A binder for this site on a MarR family transcriptional regulator from Bacillota faces a mixed chemical problem. Leucine, valine and isoleucine lie among lysines, arginines and amides, so it must cover greasy patches without stranding their polar neighbours.

Target sequence: MKTQKDTVFLDLFQVIGLKLKKRADESIKELGLNAQQGKMIRYIYENQENNLIQKDLADRFHLRGASITSILQGLEQKGFIERKIPANNERQKNIYVLPKAIELIEAFSDSFQKVEDEIVQALTEEEKRILEGMLNKINERL

Starting binder, 94 residues: HFLDFDEAEREVLAFLRSRFFVFFPDSDVEDLIDYLLDSGFSEDDVRSIFRDALQKLRDSEGDRSEHNRLIAEVILDAYNDFGEDRGWPPLRLQ

In silico complex, binder last:
């Protein structure tokens, strides 16, 4: 005899989230980076003018400082980022993308648009609108 | 907190079957690796434990077999991303 618990929505969110993560990661890997590196380059580009430091990245990506250090060293070695001590002589380095990374970010936009199109390709325009409304309602209440 | 290989594999497998864990796979892999290293396992032992646990998860049958295969693939990728940044050899499943 099988005992079932009714967690249909939790299960669906988890499975869909895993499938979307896998597709997005595959798109980033096609560009020559691991998934974390790709997401981090984009985030740095978008936030570098706000005195971005290593702790900000650790917090944003839910990773320990040692893991972020490893990832940043790899990106620096590959020529995607630089780290600079600010002119006010703080000990924390600010993090910036280099031109090589900007070219890659443009390619990310195309790849993420493809993932977005895959999410919605099975839905009519009306179904997209209804789903967006439902997801927003859920998100606001959590 | 001293573990043998079989206990460590079972704990990793049980963790991977938990529904809450999969929301932050990179952090989860980091925590699991640190836990095993702190328990006295070498990097090679950690690799073997992950391989065996992930292989069992991917090969599991039953109502959640598709879910478990997706988790195994996502965690395998996160493990390999963690290792790539550190020069570790990639882990492959059969």
């Amino acid at each position: 005899m099988k005992t079932q618990k009714d967690t249909v929505f939790l299960d669906l969110f988890q499975v869909i989230g895993l499938k979307l993560k896998k597709r997005a990661d595959e798109s980033i890997k096609e560009l020559g980076l691991n998934a974390q590196q790709g997401k981090m380059i984009r985030y740095i580009y978008e936030n570098q003018e706000n005195n971005l430091i290593q702790k900000d990245l650790a917090d944003r990506f839910h990773l320990r400082g040692a893991s972020i250090t490893s990832i940043l060293q790899g990106l620096e070695q590959k020529g995607f980022i630089e780290r600079k001590i600010p002119a006010n002589n703080e000990r924390q380095k600010n993090i910036y993308v280099l031109p090589k990374a900007i070219e890659l970010i443009e390619a990310f936009s195309d790849s993420f648009q493809k993932v977005e199109d895959e999410i919605v390709q099975a839905l009519t325009e009306e179904e997209k609108r209804i789903l967006e409304g439902m997801l927003n309602k859920i998100n606001e209440r959590l | 907190h001293f573990l043998d290989f079989d206990e460590a594999e079972r704990e990793v497998l049980a963790f991977l079957r938990s529904r809450f864990f999969v929301f932050f796979p990179d952090s989860d892999v980091e925590d699991l690796i640190d836990y095993l290293l702190d328990s006295g396992f070498s990097e090679d032992d950690v690799r073997s434990i992950f391989r065996d646990a992930l292989q069992k998860l991917r090969d599991s049958e039953g109502d959640r077999s598709e879910h478990n295969r997706l988790i195994a693939e996502v965690i395998l990728d996160a493990y390999n991303d963690f290792g790539e940044d550190r020069g570790w050899p990639p882990l492959r499943l059969q």

Every structure here, and every gain, loss or tie, was estimated by computation rather than measured.

## Variant 1

In R19H/S27Y/R64E, the binder's Arg19 had bonded to the target's Thr7, Asp11 and Gln14, while binder Ser27 and Arg64 only grazed the surface. The combination was predicted to be harmless, though not adopted. His19 kept just the backbone hydrogen bond to Gln14, suggesting that the salt bridge to Asp11 was dispensable.

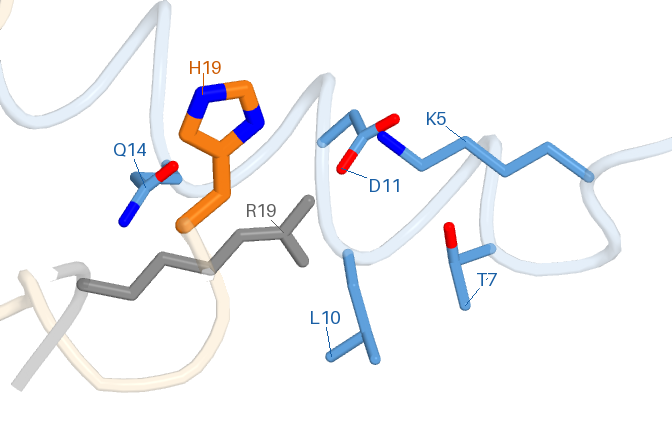
R19H near target Thr7, Asp11 and Gln14, with the old side chain gray, the new one orange and target residues blue. The close-ups each come from a single predicted structure, whose polar contacts are dashed; the text counts only contacts that most of the models share.

## Variant 2

D63E/D81N/E84L changed the binder's noncontacting Asp63 and two acids on helix 4: Asp81, paired with target Lys29, and Glu84, hydrogen-bonded to target Asn34. The modelled interface deteriorated sharply, leaving no reliable pose. Losing those polar links was a plausible cause.

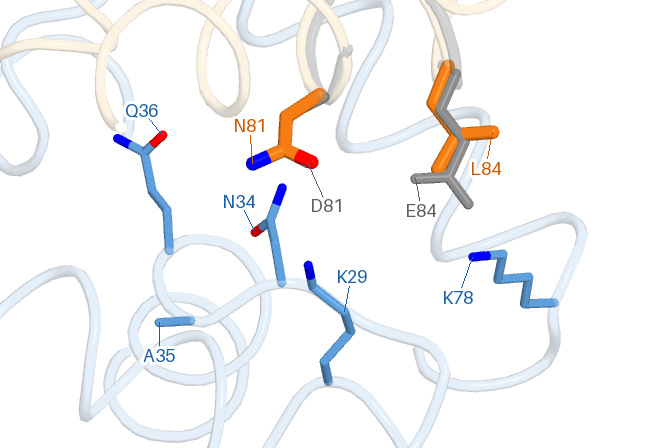
D81N and E84L near target Lys29, Asn34 and Lys78.

## Variant 3

F20L/F24I shrank two binder loop aromatics that brushed target Gln14 and His62. This was predicted to be harmful. Neither new residue held a contact, and binder Pro25 left target Lys21; perhaps the rings had shaped the loop.

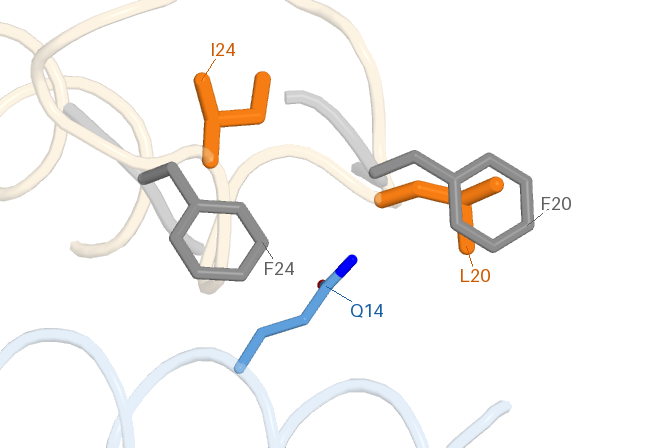
F20L and F24I near target Gln14, with the old binder laid onto the new pose.

## Variant 4

F24V/S27G/D81F replaced the binder's Phe24 and Ser27, both skimming target His62, and Asp81, the partner of target Lys29. The modelled interface deteriorated severely. No dependable placement emerged; phenylalanine cannot form a salt bridge, and glycine may have loosened helix 2.

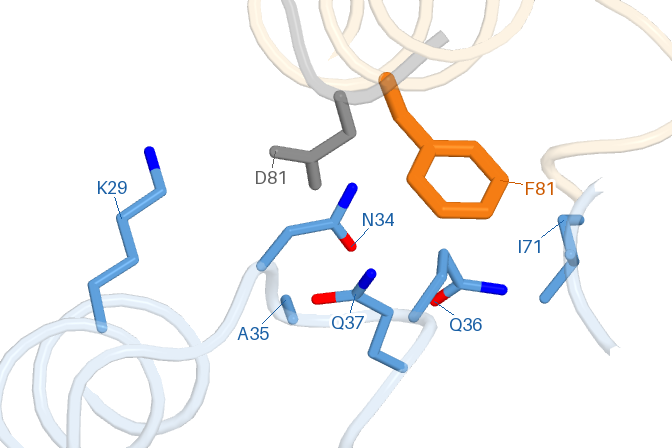
D81F near target Lys29 and Asn34.

## Variant 5

R19K/L70N shortened the binder's Arg19, the partner of target Asp11, and replaced helix 4's Leu70, which rested on target Val15 and Leu18. The pair was predicted to be very harmful, with the pose left uncertain. Since position 19 had tolerated histidine, suspicion fell on the polar amide facing a hydrophobic patch.

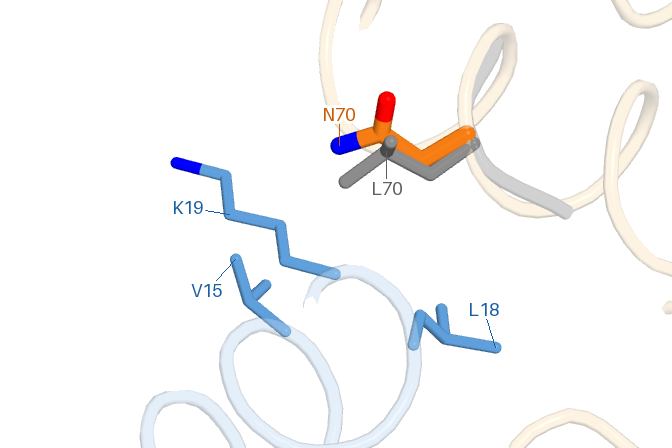
L70N near target Val15, Leu18 and Lys19, with the variant laid onto the earlier design's pose.

## Variant 6

R19H/E30F/E73S revisited binder Arg19 and replaced Glu30, hydrogen-bonded to target Ser67 and the Arg64 backbone, and Glu73, close to target Lys22. The modelled interface held level, and the starting design stayed. His19 had no lasting contact, but Phe30 lay against target Gln36 and Leu63, and Ser73 bonded to Lys22, possibly offsetting the losses.

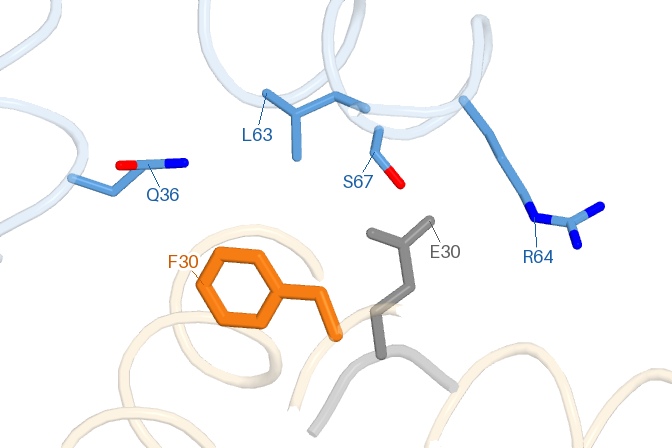
E30F near target Gln36, Leu63, Arg64 and Ser67.

## Variant 7

E73R/F82H/E84Q altered the binder's helix 4, where Glu73 and Phe82 grazed target Lys22 and Ser67, and Glu84 bonded to target Asn34. The modelled interface deteriorated greatly. Without a trustworthy pose, one could only infer that added positive charge suited this lysine-rich surface poorly.

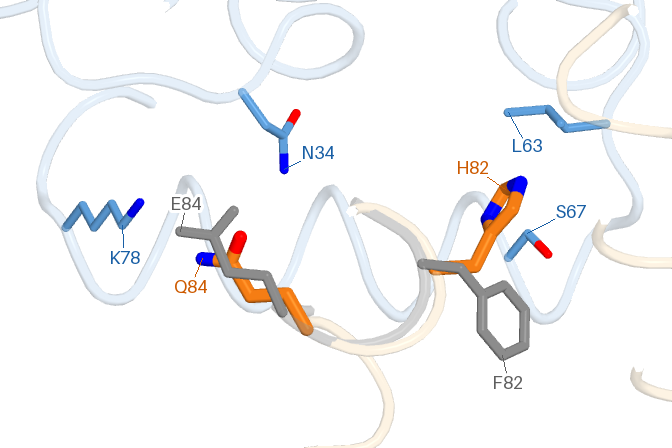
E84Q and F82H near target Asn34, Ser67 and Lys78, with the variant laid onto the earlier design's pose.

## Variant 8

F23M/E84K exchanged the binder's loop Phe23, resting on target Gln14, and reversed the charge of Glu84 beside target Asn34. A very harmful effect was predicted. The binder found no convincing position, perhaps partly because Lys84 would repel the target's nearby Lys78.

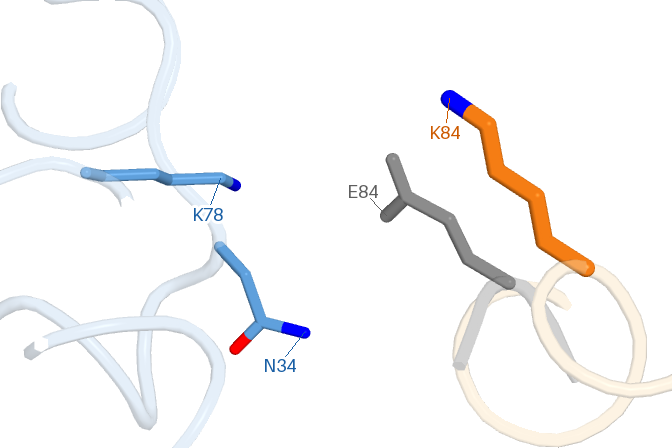
E84K near target Asn34 and Lys78.

## Variant 9

E30D/D34Q/D85E changed three binder acids: Glu30 and Asp34, which engaged target Arg64, and Asp85, which touched target Gln37 and Ile71. The modelled interface deteriorated. The pose shifted, with Gln34 meeting target His62 and Glu85 bonding to target Asn34. Asp30 made only glancing contacts, probably lacking glutamate's reach.

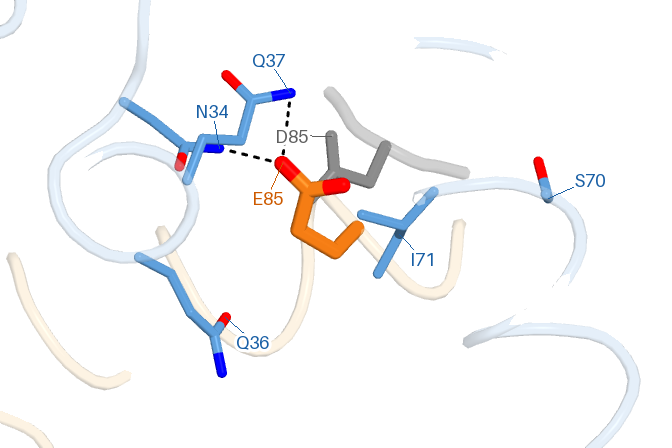
D85E near target Asn34, Gln37 and Ile71.

## Variant 10

D34N/I71Y neutralized the binder's Asp34, salt-bridged to target Arg64, and enlarged Ile71 at the edge of target Leu18. The pair was predicted to be helpful and became the best design so far. Asn34 still lay against Arg64, and Tyr71 only brushed Leu18. Neither explained the gain, though binder Phe20, Ser27 and His67 picked up packing elsewhere.

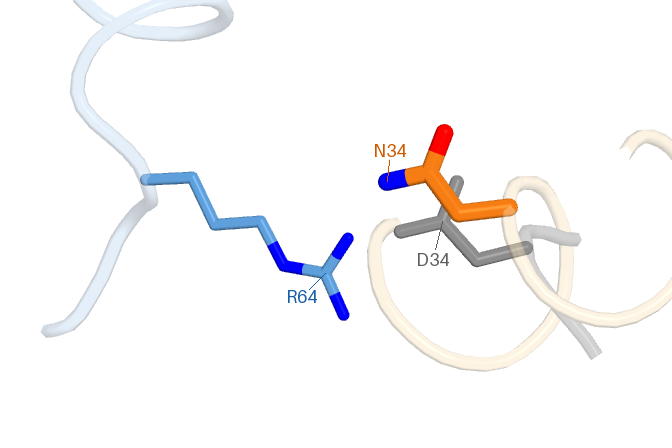
D34N beside target Arg64.

## Variant 11

On that new background came S27N/L70E/D85L. Binder Ser27 had bonded to the target's His62 backbone, Leu70 had covered target Leu18, Lys19 and Lys22, and Asp85 had touched target Ile71. The modelled interface deteriorated. Asn27 lost contact, Leu85 added packing on target Gln37, and Glu70 paired with Lys22, which may not have repaid placing a charge against Leu18.

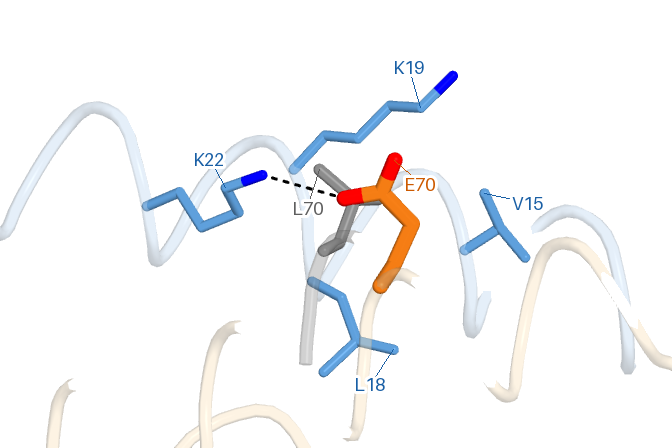
L70E among target Val15, Leu18, Lys19 and Lys22.

## Variant 12

E66R/D85T/R86Y replaced the binder's Glu66, salt-bridged to target Lys19, Asp85, against target Ile71, and Arg86, skimming target Ser67. The set was predicted to be very harmful, and no pose was credible. Turning an attraction to Lys19 into repulsion may have contributed.

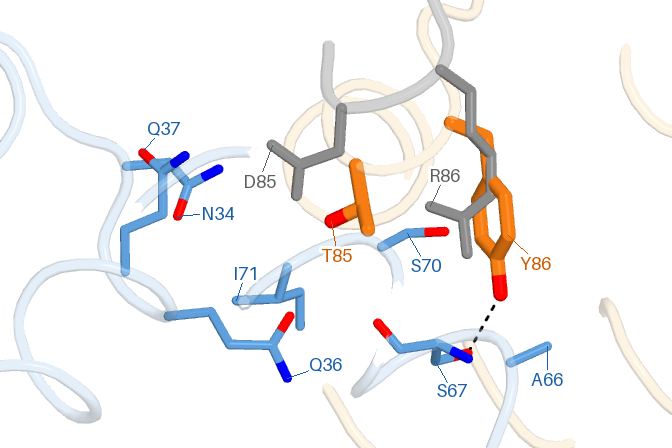
D85T and R86Y near target Gln37, Ser67 and Ile71.

## Variant 13

E30D/R86I shortened binder Glu30, bonded to target Ser67 and the Arg64 backbone, and replaced the marginally engaged Arg86. The prediction was harmful. Ile86 settled against Ser67, but Asp30 lost those hydrogen bonds, again suggesting that this acid was too short.

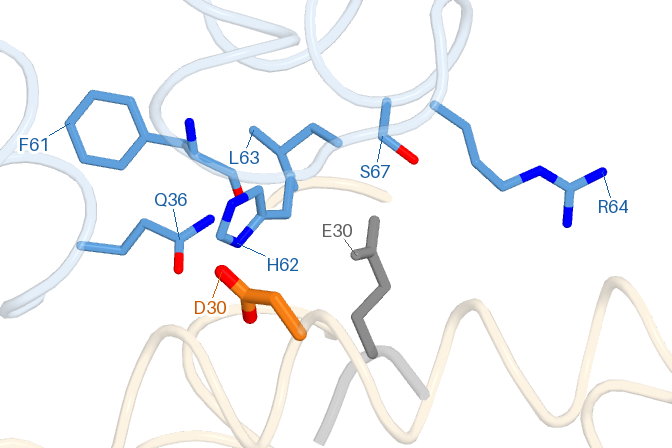
E30D near target His62, Leu63, Arg64 and Ser67.

## Variant 14

F20L/E66S/E84G trimmed the binder's Phe20, now against target Leu10, Glu66, paired with target Lys19, and Glu84, engaging target Asn34 and Lys78. The modelled interface deteriorated badly, and placement became uncertain. Losing charge pairs at both ends of helix 4 was a likely burden.

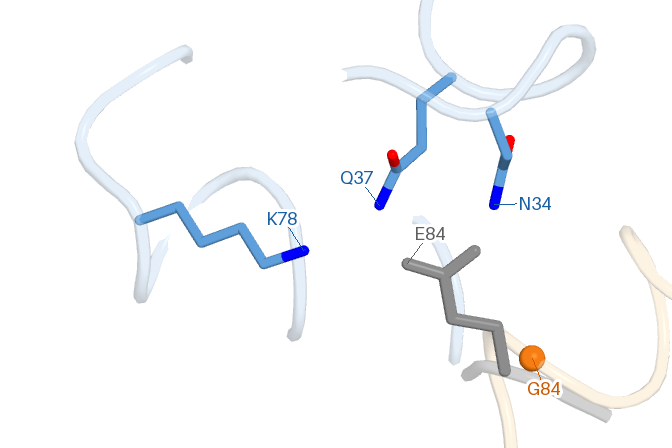
E84G near target Asn34, Gln37 and Lys78.

## Variant 15

E30N/L37E/D85L changed the binder's Glu30, on target Leu63, Arg64 and Ser67, the noncontacting Leu37, and Asp85, on target Ile71. The modelled interface improved, and this became the best design so far. Asn30 bonded to the backbone of target Phe61 and His62, plausibly because an amide, unlike aspartate, can donate hydrogen bonds. Leu85 spread across target Gln36, Gln37 and Ile71, although it had also appeared in unfavorable variant 11. Glu37 made no steady contact.

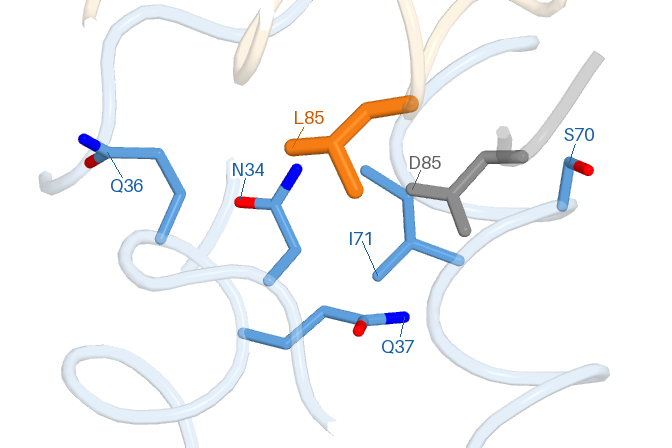
D85L near target Gln36, Gln37 and Ile71.

## Variant 16

F21D/R64Q/L85T replaced binder Phe21, against target Leu10 and Gln14, binder Arg64, paired with target Asp11, and the newly installed Leu85. Together they were predicted to be harmful. Asp21 and Gln64 disengaged, while Thr85 kept target Ile71 and made a backbone hydrogen bond to target Ser70. Reduced hydrophobic coverage probably played a part.

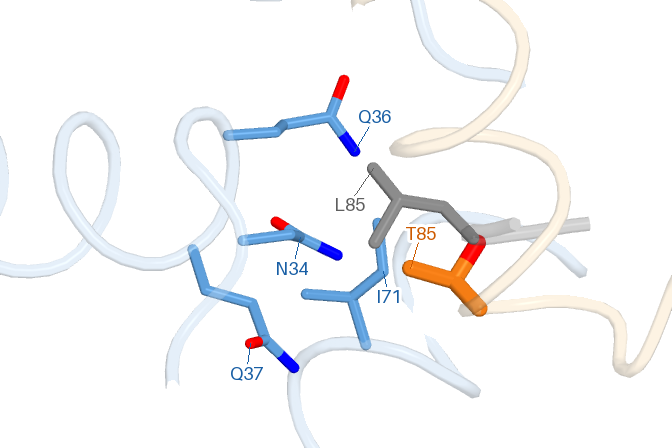
L85T near target Gln36, Gln37 and Ile71.

## Variant 17

S27E/H67I/F82I changed the binder's Ser27, by now out of contact, His67, bonded to target Gln14, and Phe82, against target Gln36. The modelled interface improved, and all three were carried forward. Glu27 formed a salt bridge with target Arg60, Ile67 lay against target Asp11 and Val15, and Ile82 kept Gln36. The charge pair and the nonpolar contact with Val15 could both have helped.

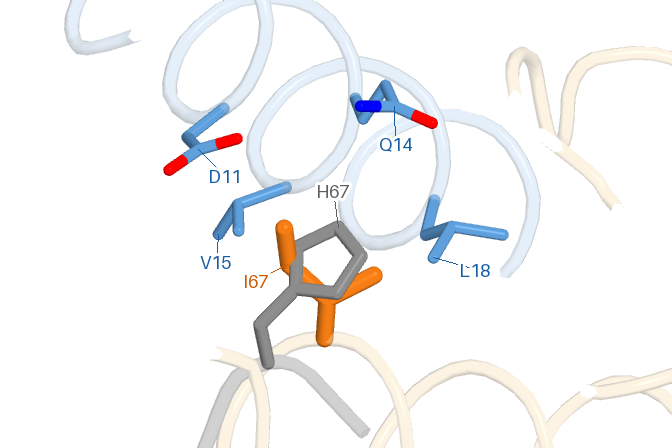
H67I near target Asp11, Gln14, Val15 and Leu18.

## Variant 18

I49V/K56A/V74W changed two noncontacting residues in the binder's helix 3 and enlarged Val74, which sat on target Leu18 and Lys21. This was predicted to be very harmful. Trp74 kept the same partners, but binder Val22 lost target Gln14 and Leu18, so the bulky ring may have crowded the loop away.

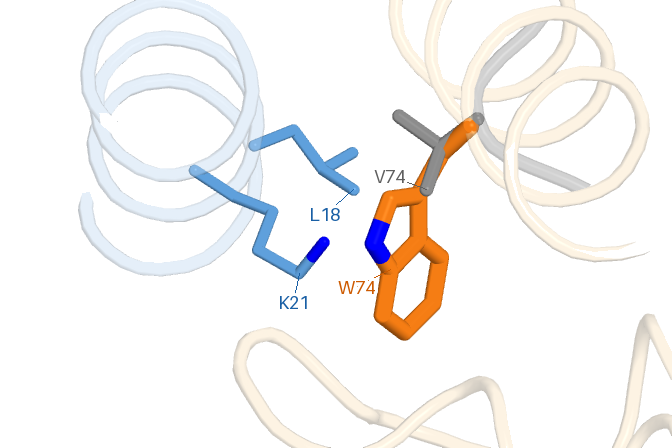
V74W beside target Leu18 and Lys21.

## What the target wants

Variant 17 was the overall best, with a confidently modelled interface predicted to be far better than the starting one. It carried S27E/E30N/D34N/L37E/H67I/I71Y/F82I/D85L.

Final sequence: HFLDFDEAEREVLAFLRSRFFVFFPDEDVNDLINYLEDSGFSEDDVRSIFRDALQKLRDSEGDRSEINRLYAEVILDAYNDIGELRGWPPLRLQ

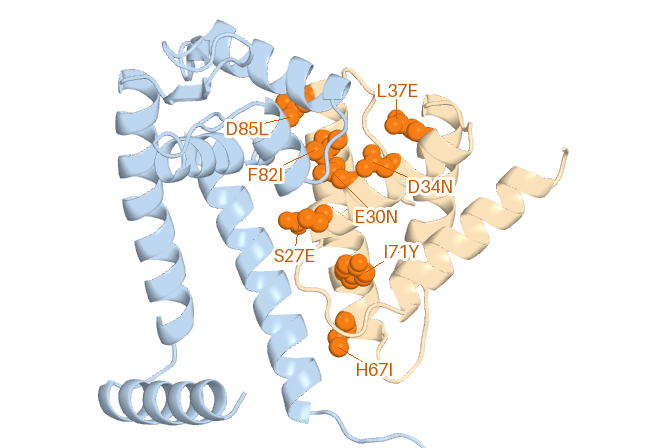
The final complex, with the target pale blue, the binder pale orange and side chains that differ from the start as orange spheres.

Replacements always came in groups, so individual preferences remain inferences. The predictions favored hydrophobic cover for the target's Leu10, Val15 and Leu18, supplied by binder Phe20, Phe21, Val22, Ile67, Leu70, Tyr71 and Val74, and leucine at binder position 85 against target Ile71.

Around that cover, they favored acids facing the target's basic residues: binder Glu27 by Arg60, Asp26 by Lys21 and Lys39, and Asp81 by Lys29. Binder Asn30 and Asn34 suited the exposed backbone at target Phe61 and His62, and binder Glu84 bonded to target Asn34; every variant replacing Glu84 fared far worse.

On the binder, the predictions argued against removing the acids at 66, 81 and 84, shrinking the loop phenylalanines, or placing aspartate at 30, a polar residue at 70 or a bulky ring at 74.